Mutating a minibinder against ribonuclease VapC

The target is ribonuclease VapC from Pseudomonadota: MRALLDINVLIALHDGDHVHHQRAALWFESNIVHGWASCPLTQNGCLRIMSQPGYSSPQPLAVLVSMLHGSTTTAFHMLWSDDISLLDAKYFHHTHMHSHGQLTDLYLLALAVKNGGRLVSFDQRIPLSAVHGARAEHLVKL

The starting binder is: SSSSSFEERIRRGLRKAREALERAAAEAEDDDDDDDESLARRMARPIRKLLAEFLAELRELGASSSEIEIVIELFDFMLWLYFMIYRFRRRRRR

Folding the sequences together gives this model.
Amino acid sequence: MRALLDINVLIALHDGDHVHHQRAALWFESNIVHGWASCPLTQNGCLRIMSQPGYSSPQPLAVLVSMLHGSTTTAFHMLWSDDISLLDAKYFHHTHMHSHGQLTDLYLLALAVKNGGRLVSFDQRIPLSAVHGARAEHLVKL
Amino acid sequence: SSSSSFEERIRRGLRKAREALERAAAEAEDDDDDDDESLARRMARPIRKLLAEFLAELRELGASSSEIEIVIELFDFMLWLYFMIYRFRRRRRR
């Protein structure tokens, strides 16, 4: 299944000094044969975080845009549209959504399920039951 | 454990590629006068060699033309990704 990298995994992959770079890179090399994905939310989040002056290894925004553009214009990458809403009961079991801090992760998990892929995340506590049709194979915990 | 033989061989090939890129980048860090073009050449040389050896192996095993193209594109992507990562490190230290 094609892998959607969450914002933090995408950052860890593209920053060789990131504390989790090796975990992201090793997983990516083992799984690239199945392809990977990003969406506008993950791309924009990656650029915003890595360009902040307070980021541990900040880079000029134009440099980061060039880097991410290059990694997303390969045959192994697919852009998934941000075309679902957290409000839609078709995709979400709202009574199982208990934490505001997990809303982005749940959105990305649902996007991955919709596209027949999987979400890759460092977060060990994403509740599968909050996303209709989500099964263990739809979530990779690094 | 249940990966196809082709996928398992790709994974091993990509691991060797990553290790070679890391070695090449480490050697370039020891030479502070390297520019971006020189770093790219230092990293490309071992990847080009590994790719040629890996493609020869896959052709002997009967790989299709589409499987060969996948491997070429994977090695090109690995080279580009690691070049960008190590180019950013060098710019930070300047």
């Amino acid at each position: 299944m094609r892998a959607l990298l969450d914002i933090n995994v995408l950052i860890a992959l593209h920053d060789g000094d990131h504390v989790h770079h090796q975990r992201a890179a090793l997983w990516f090399e083992s799984n690239i044969v199945h392809g990977w994905a990003s969406c506008p939310l993950t791309q924009n989040g990656c650029l915003r975080i890595m360009s902040q002056p307070g980021y541990s290894s900040p880079q000029p925004l134009a440099v980061l845009v060039s880097m991410l553009h290059g990694s997303t214009t390969t045959a192994f990458h697919m852009l998934w549209s941000d075309d679902i809403s957290l409000l839609d009961a078709k995709y979400f079991h709202h009574t199982h959504m208990h934490s505001h801090g997990q809303l982005t992760d749940l959105y990305l998990l649902a996007l991955a399920v919709k596209n027949g892929g999987r979400l890759v995340s460092f977060d060990q506590r994403i509740p599968l039951s909050a996303v209709h049709g989500a099964r263990a194979e739809h979530l990779v915990k690094l | 454990s249940s990966s196809s033989s082709f996928e398992e061989r790709i994974r091993r090939g990509l691991r060797k590629a990553r290790e070679a890129l890391e070695r090449a980048a480490a050697e370039a860090e020891d030479d502070d006068d390297d520019d971006d073009e020189s770093l790219a050449r230092r990293m490309a040389r071992p990847i080009r060699k590994l790719l040629a050896e890996f493609l020869a192996e896959l052709r002997e095993l009967g790989a299709s033309s589409s499987e060969i193209e996948i491997v070429i594109e994977l090695f090109d992507f690995m080279l580009w990704l690691y070049f960008m990562i190590y180019r950013f490190r060098r710019r930070r230290r300047r």

All structures and binding effects described here are predicted rather than measured.

Q: What happens when the binder has valine in place of Arg11 and alanine in place of Arg91?

A: The pair is computed to be favorable, and this variant becomes the parent sequence, on which further mutations are made. Val11 rests against target Ser30 as arginine did, while Ala91 gives up a marginal contact with target Val63. These contacts do not explain the gain.

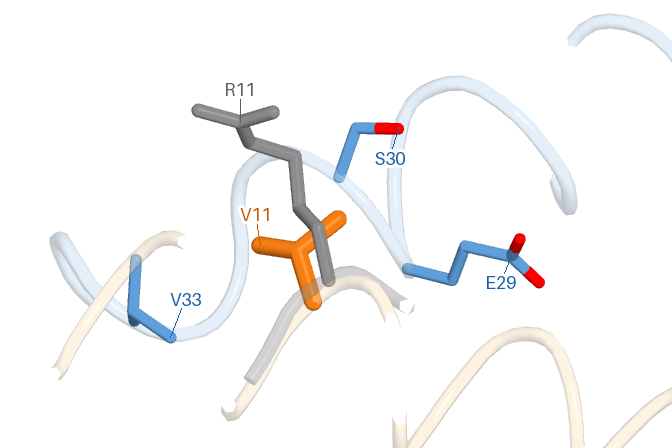
Valine (orange) in place of binder Arg11 (gray), with target Glu29, Ser30 and Val33 (blue). Here and below, any dashes link polar atoms that lie close in one sampled model; the text follows the consensus of the predictions, so the two can differ.

Q: What about arginine in place of Leu74 and isoleucine in place of Leu81?

A: This trial is computed to be unfavorable, so the parent sequence stays. Ile81 sits more firmly against target Leu13 and His14. Arg74 still meets target Ile32 and Phe76, but its charge probably suits these nonpolar side chains poorly.

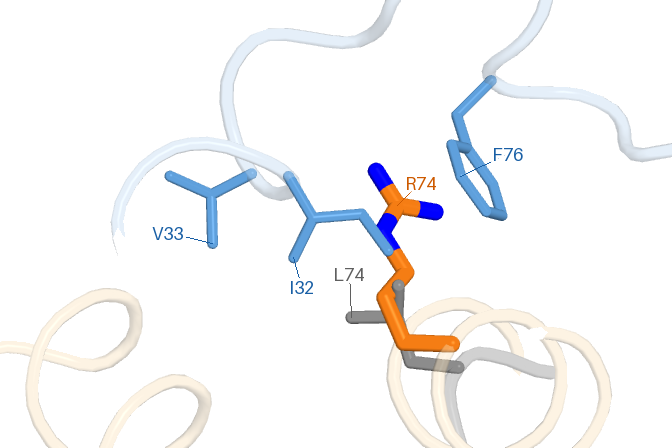
Arginine in place of binder Leu74, with target Ile32, Val33 and Phe76.

Q: Suppose we put tyrosine in place of Val11, isoleucine in place of Glu73 and valine in place of Leu74?

A: The set is computed to be strongly unfavorable and is dropped. Previously, position 11 met target Ser30, and both 73 and 74 met target Phe76. The variant cannot be placed reliably, so its contacts are unknown.

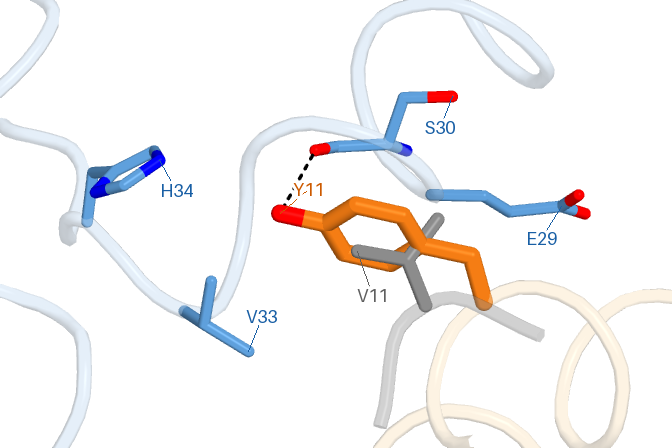
Tyrosine in place of binder Val11, with target Ser30, Val33 and His34.

Q: How does the binder fare with tyrosine in place of both Ile10 and Phe77?

A: The result is computed to be unfavorable, and neither is kept. Tyr10 retains the contact with target Val33. Tyr77 gains a hydrogen bond to target Ser71 but loses target Ile32; that bond may not repay the cost of taking a hydroxyl out of water.

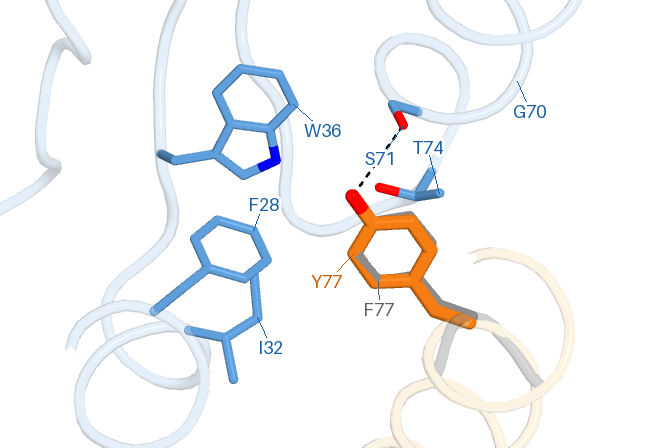
Tyrosine in place of binder Phe77, with target Phe28, Ile32 and Ser71.

Q: What follows from proline in place of Glu7, lysine in place of Ile70 and aspartate in place of Glu73?

A: The effect is computed to be roughly neutral, and the parent sequence stands. Position 7 remains peripheral. Lys70 still lies against target Phe76, perhaps through its hydrocarbon stem, while the shorter Asp73 only grazes that ring.

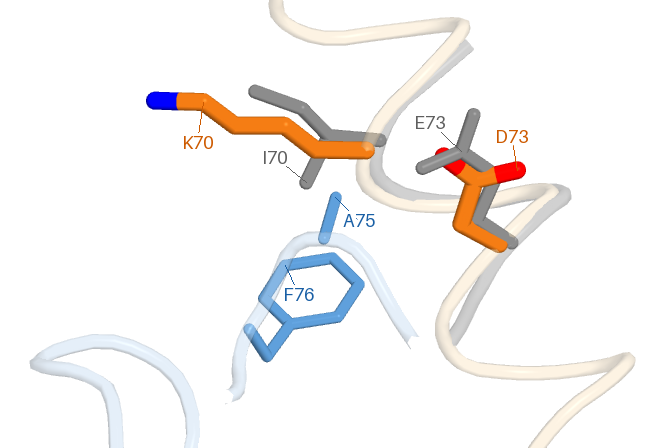
Aspartate in place of binder Glu73 and lysine in place of Ile70, with target Ala75 and Phe76.

Q: And histidine in place of Arg15, lysine in place of Ile85 and tyrosine in place of Arg89?

A: Together they are computed to be unfavorable and are set aside. His15 and Lys85 turn glancing contacts into hydrogen bonds with target Glu29 and His21, respectively. Tyr89 touches more surface but loses arginine's salt bridge to target Asp17 and hydrogen bond to the backbone of target Gly16. Added contacts need not improve predicted binding.

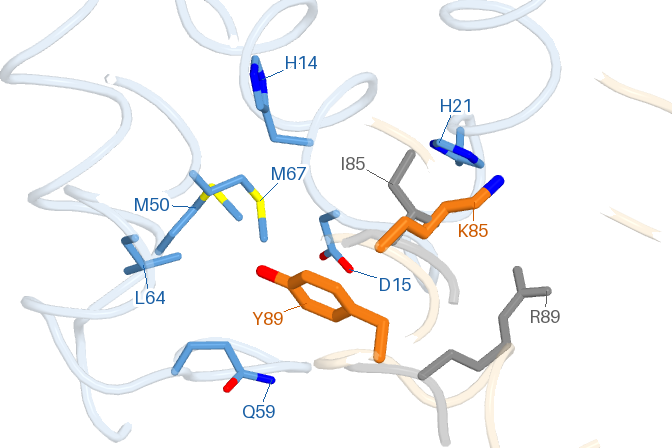
Tyrosine in place of binder Arg89 and lysine in place of Ile85, with target Asp15, His21 and Gln59.

Q: What do methionine in place of Ile10 and lysine in place of Arg15 do?

A: They are computed to be unfavorable and are discarded. Position 10 still meets target Val33, and position 15 still brushes target Glu29, leaving no visible cause.

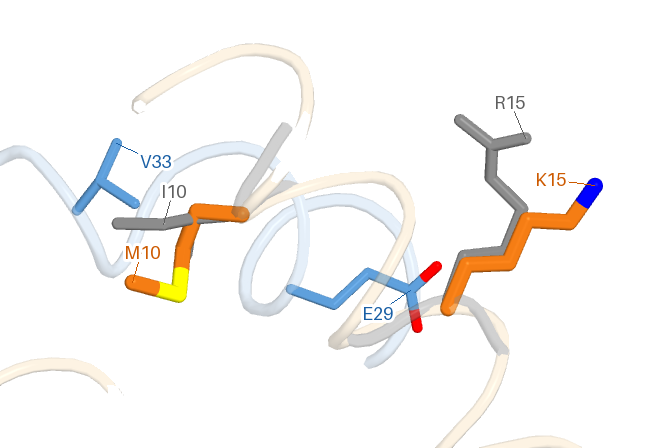
Methionine in place of binder Ile10 and lysine in place of Arg15, with target Glu29 and Val33.

Q: What of asparagine in place of Glu7, lysine in place of Leu74, leucine in place of Ile85 and glutamine in place of Arg92?

A: This combination is computed to be strongly unfavorable and is not kept. No dependable binding arrangement emerges. A charge beside target Ile32 and Phe76, where Leu74 sat, may contribute, but no mutation is isolated.

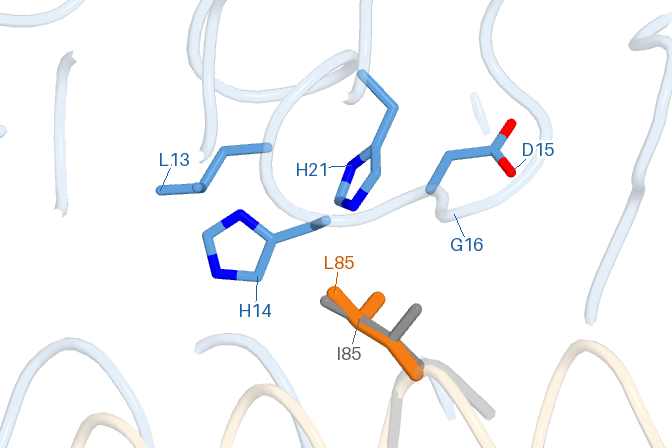
Leucine in place of binder Ile85, with target Leu13, His14 and His21.

Q: How about methionine in place of both Val11 and Arg92?

A: The pair is computed to be strongly unfavorable, leaving the parent sequence unchanged. Met11 stays against target Ser30. Met92 loses the salt bridge to target Asp17 and the contact with target Ser57, and only skims target Pro58 and Gln59. A long nonpolar side chain may be poorly accommodated among these loops.

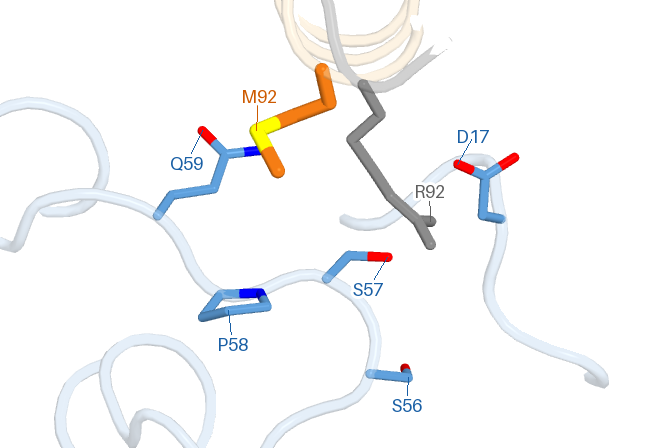
Methionine in place of binder Arg92, with target Asp17, Ser57 and Gln59.

Q: Suppose we try leucine in place of Met43, valine in place of both Leu81 and Ile85, and serine in place of Arg92?

A: The trial is computed to be strongly unfavorable, and nothing carries forward. In the parent sequence, Met43 has no stable target contact, Leu81 and Ile85 lightly touch target Leu13 and His14, and Arg92 pairs with target Asp17. Without a reliable model of the new complex, the cause stays open.

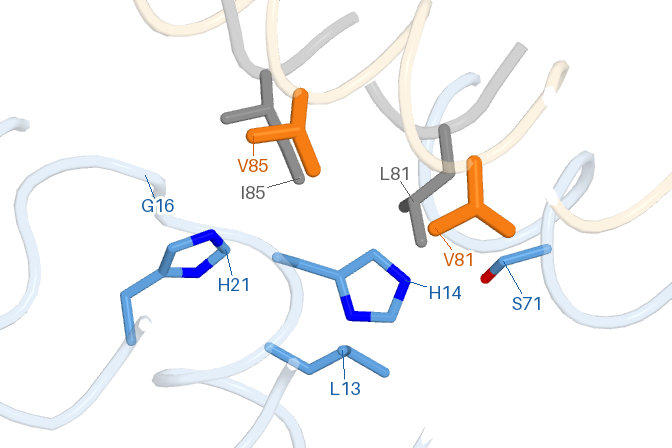
Valine in place of binder Ile85 and Leu81, with target Leu13, His14 and Ser71.

Q: What comes of histidine in place of Arg18 and isoleucine in place of Met84?

A: The outcome is computed to be unfavorable, so both are dropped. Ile84 keeps the contact with target Met67. His18 makes a hydrogen bond to target Glu29 where arginine made a salt bridge, plausibly a poorer match for that negative charge.

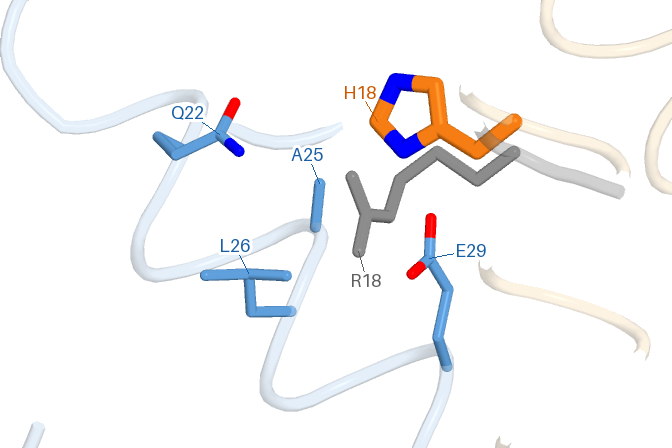
Histidine in place of binder Arg18, with target Ala25, Leu26 and Glu29.

Q: And lysine in place of Arg15 with asparagine in place of Phe77?

A: These are computed to be unfavorable and are not retained. Position 15 remains just within reach of target Glu29. Asn77 forms a hydrogen bond to target Thr74 but loses target Phe28 and Ser71. Its polar amide may be ill suited beside target Ile32.

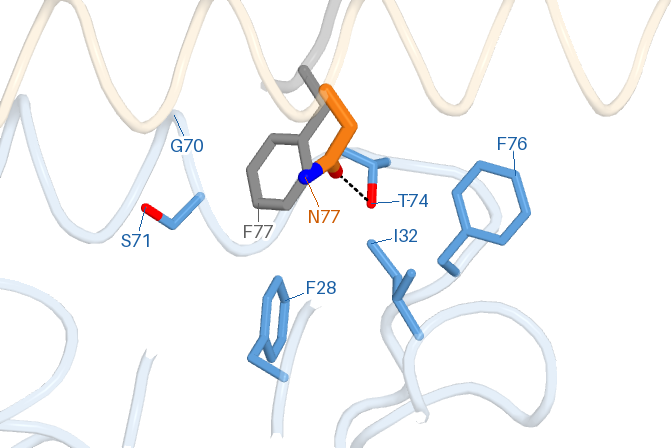
Asparagine in place of binder Phe77, with target Phe28, Ile32 and Thr74.

Q: What happens with alanine in place of Phe77 and glutamate in place of Trp80?

A: The pair is computed to be favorable and enters the parent sequence. Position 77 leaves target Phe28, Ile32, Ser71 and Thr74 for Ala75 and Phe76. Glu80 gives up tryptophan's contacts with target Met67, Gly70 and Ser71 and merely grazes Thr74. Elsewhere, binder Glu7 and Glu22 gain hydrogen bonds to target His34 and Gln22, respectively. Removing two bulky side chains may let the helices settle differently.

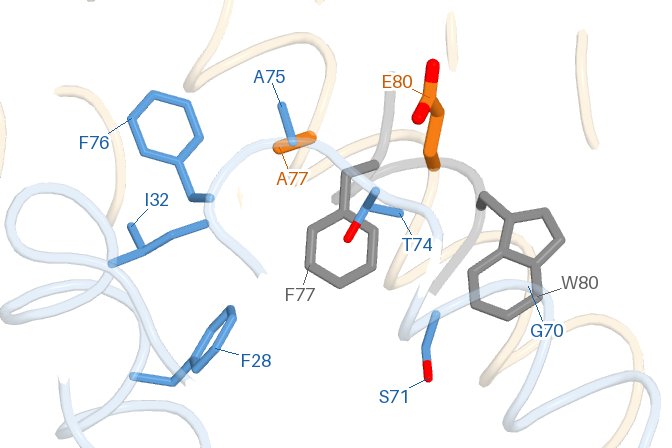
Alanine in place of binder Phe77 and glutamate in place of Trp80, with target Ser71, Thr74 and Phe76.

Q: What about glutamine in place of Met84, leucine in place of Phe88 and serine in place of Arg92?

A: As a group they are computed to be favorable and are carried forward. Gln84 keeps target Gly70 and adds Met67. Leu88 holds target Met67 while trading Val63 and Ser66 for Gln59 and Leu64. Ser92 loses salt bridges to target Asp15 and Asp17, so those are dispensable here; better fit at 84 and 88 may compensate.

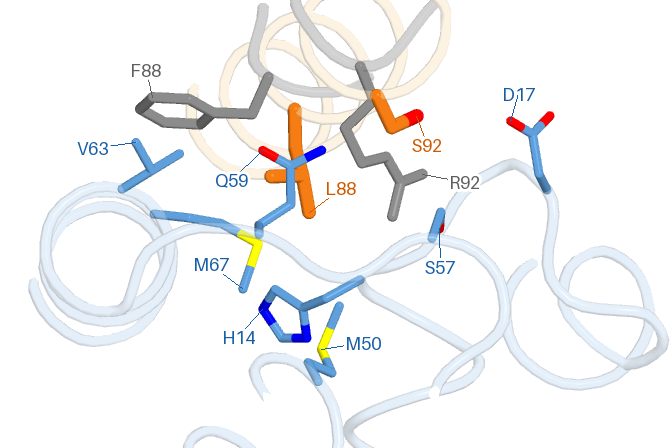
Leucine in place of binder Phe88 and serine in place of Arg92, with target Asp17, Gln59 and Met67.

Q: How do alanine in place of Asp34, serine in place of Phe54, phenylalanine in place of Met78 and valine in place of Leu81 fare?

A: This set is computed to be favorable and joins the parent sequence. Binder positions 34 and 54 make no lasting target contact before or after. Phe78 extends methionine's contact with target Phe28 to Glu29 and Ile32, while Val81 keeps target Phe28 but releases Leu13 and His14. The new ring may cover this helix better, though its contribution is not isolated.

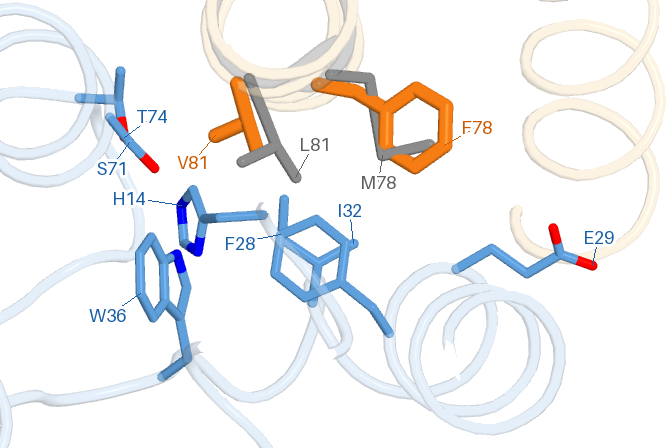
Valine in place of binder Leu81 and phenylalanine in place of Met78, with target Phe28, Glu29 and Ile32.

Q: What follows from tryptophan in place of Arg18, methionine in place of Glu73 and leucine in place of Gln84?

A: The change is computed to be strongly unfavorable and is discarded. The old residues met target Glu29, Phe76 and the Met67 region, respectively; the new ones cannot be placed with confidence. Tryptophan cannot form arginine's salt bridge, which is one possible cause.

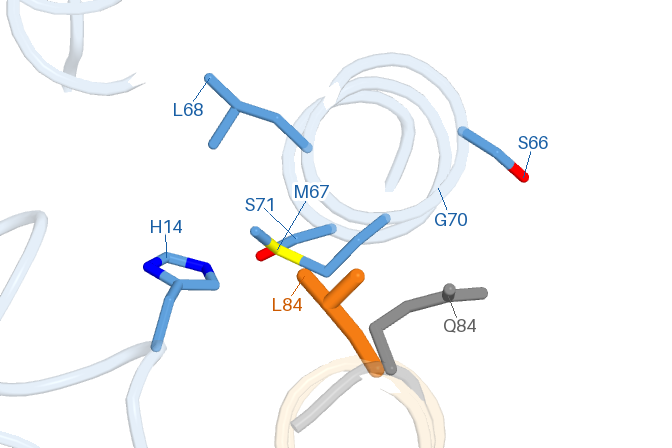
Leucine in place of binder Gln84, overlaid on the parent sequence's pose, with target Met67, Gly70 and Ser71.

The best design, computed to be far more favorable than the start, is: SSSSSFEERIVRGLRKAREALERAAAEAEDDDDADDESLARRMARPIRKLLAESLAELRELGASSSEIEIVIELFDAFLEVYFQIYRLRRASRR

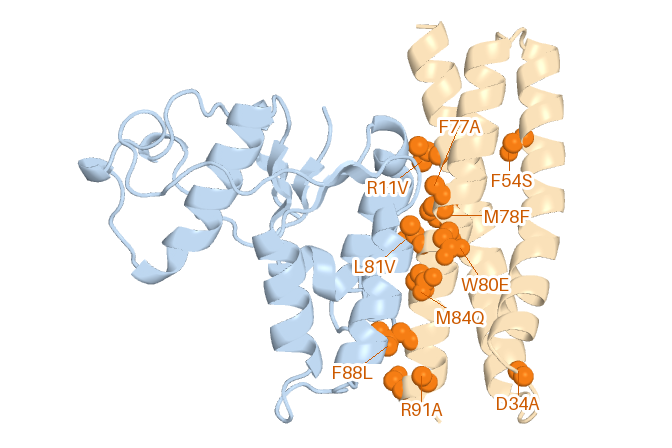
The final complex, with the target pale blue, the binder pale orange and side chains that differ from the start as orange spheres.

What does this target want from a binder? The predictions favor nonpolar side chains over target Phe28, Ile32, Val33 and Phe76, supplied by binder Ile70, Leu74, Phe78 and Val81, with a small alanine at 77 and glutamate at 80. Farther along that helix, Gln84 and Leu88 meet target Met67, and Ile85 covers target Leu13 and His14. They also favor arginines near the target's acids: binder Arg15 and Arg18 pair with Glu29, while binder Arg89 touches Asp17 and Arg93 pairs with it.

The predictions argue against charge at binder position 74, tyrosine or asparagine at 77, methionine at 92, and replacing Arg18 or Arg89. Every trial combines mutations, so each of these preferences remains an inference.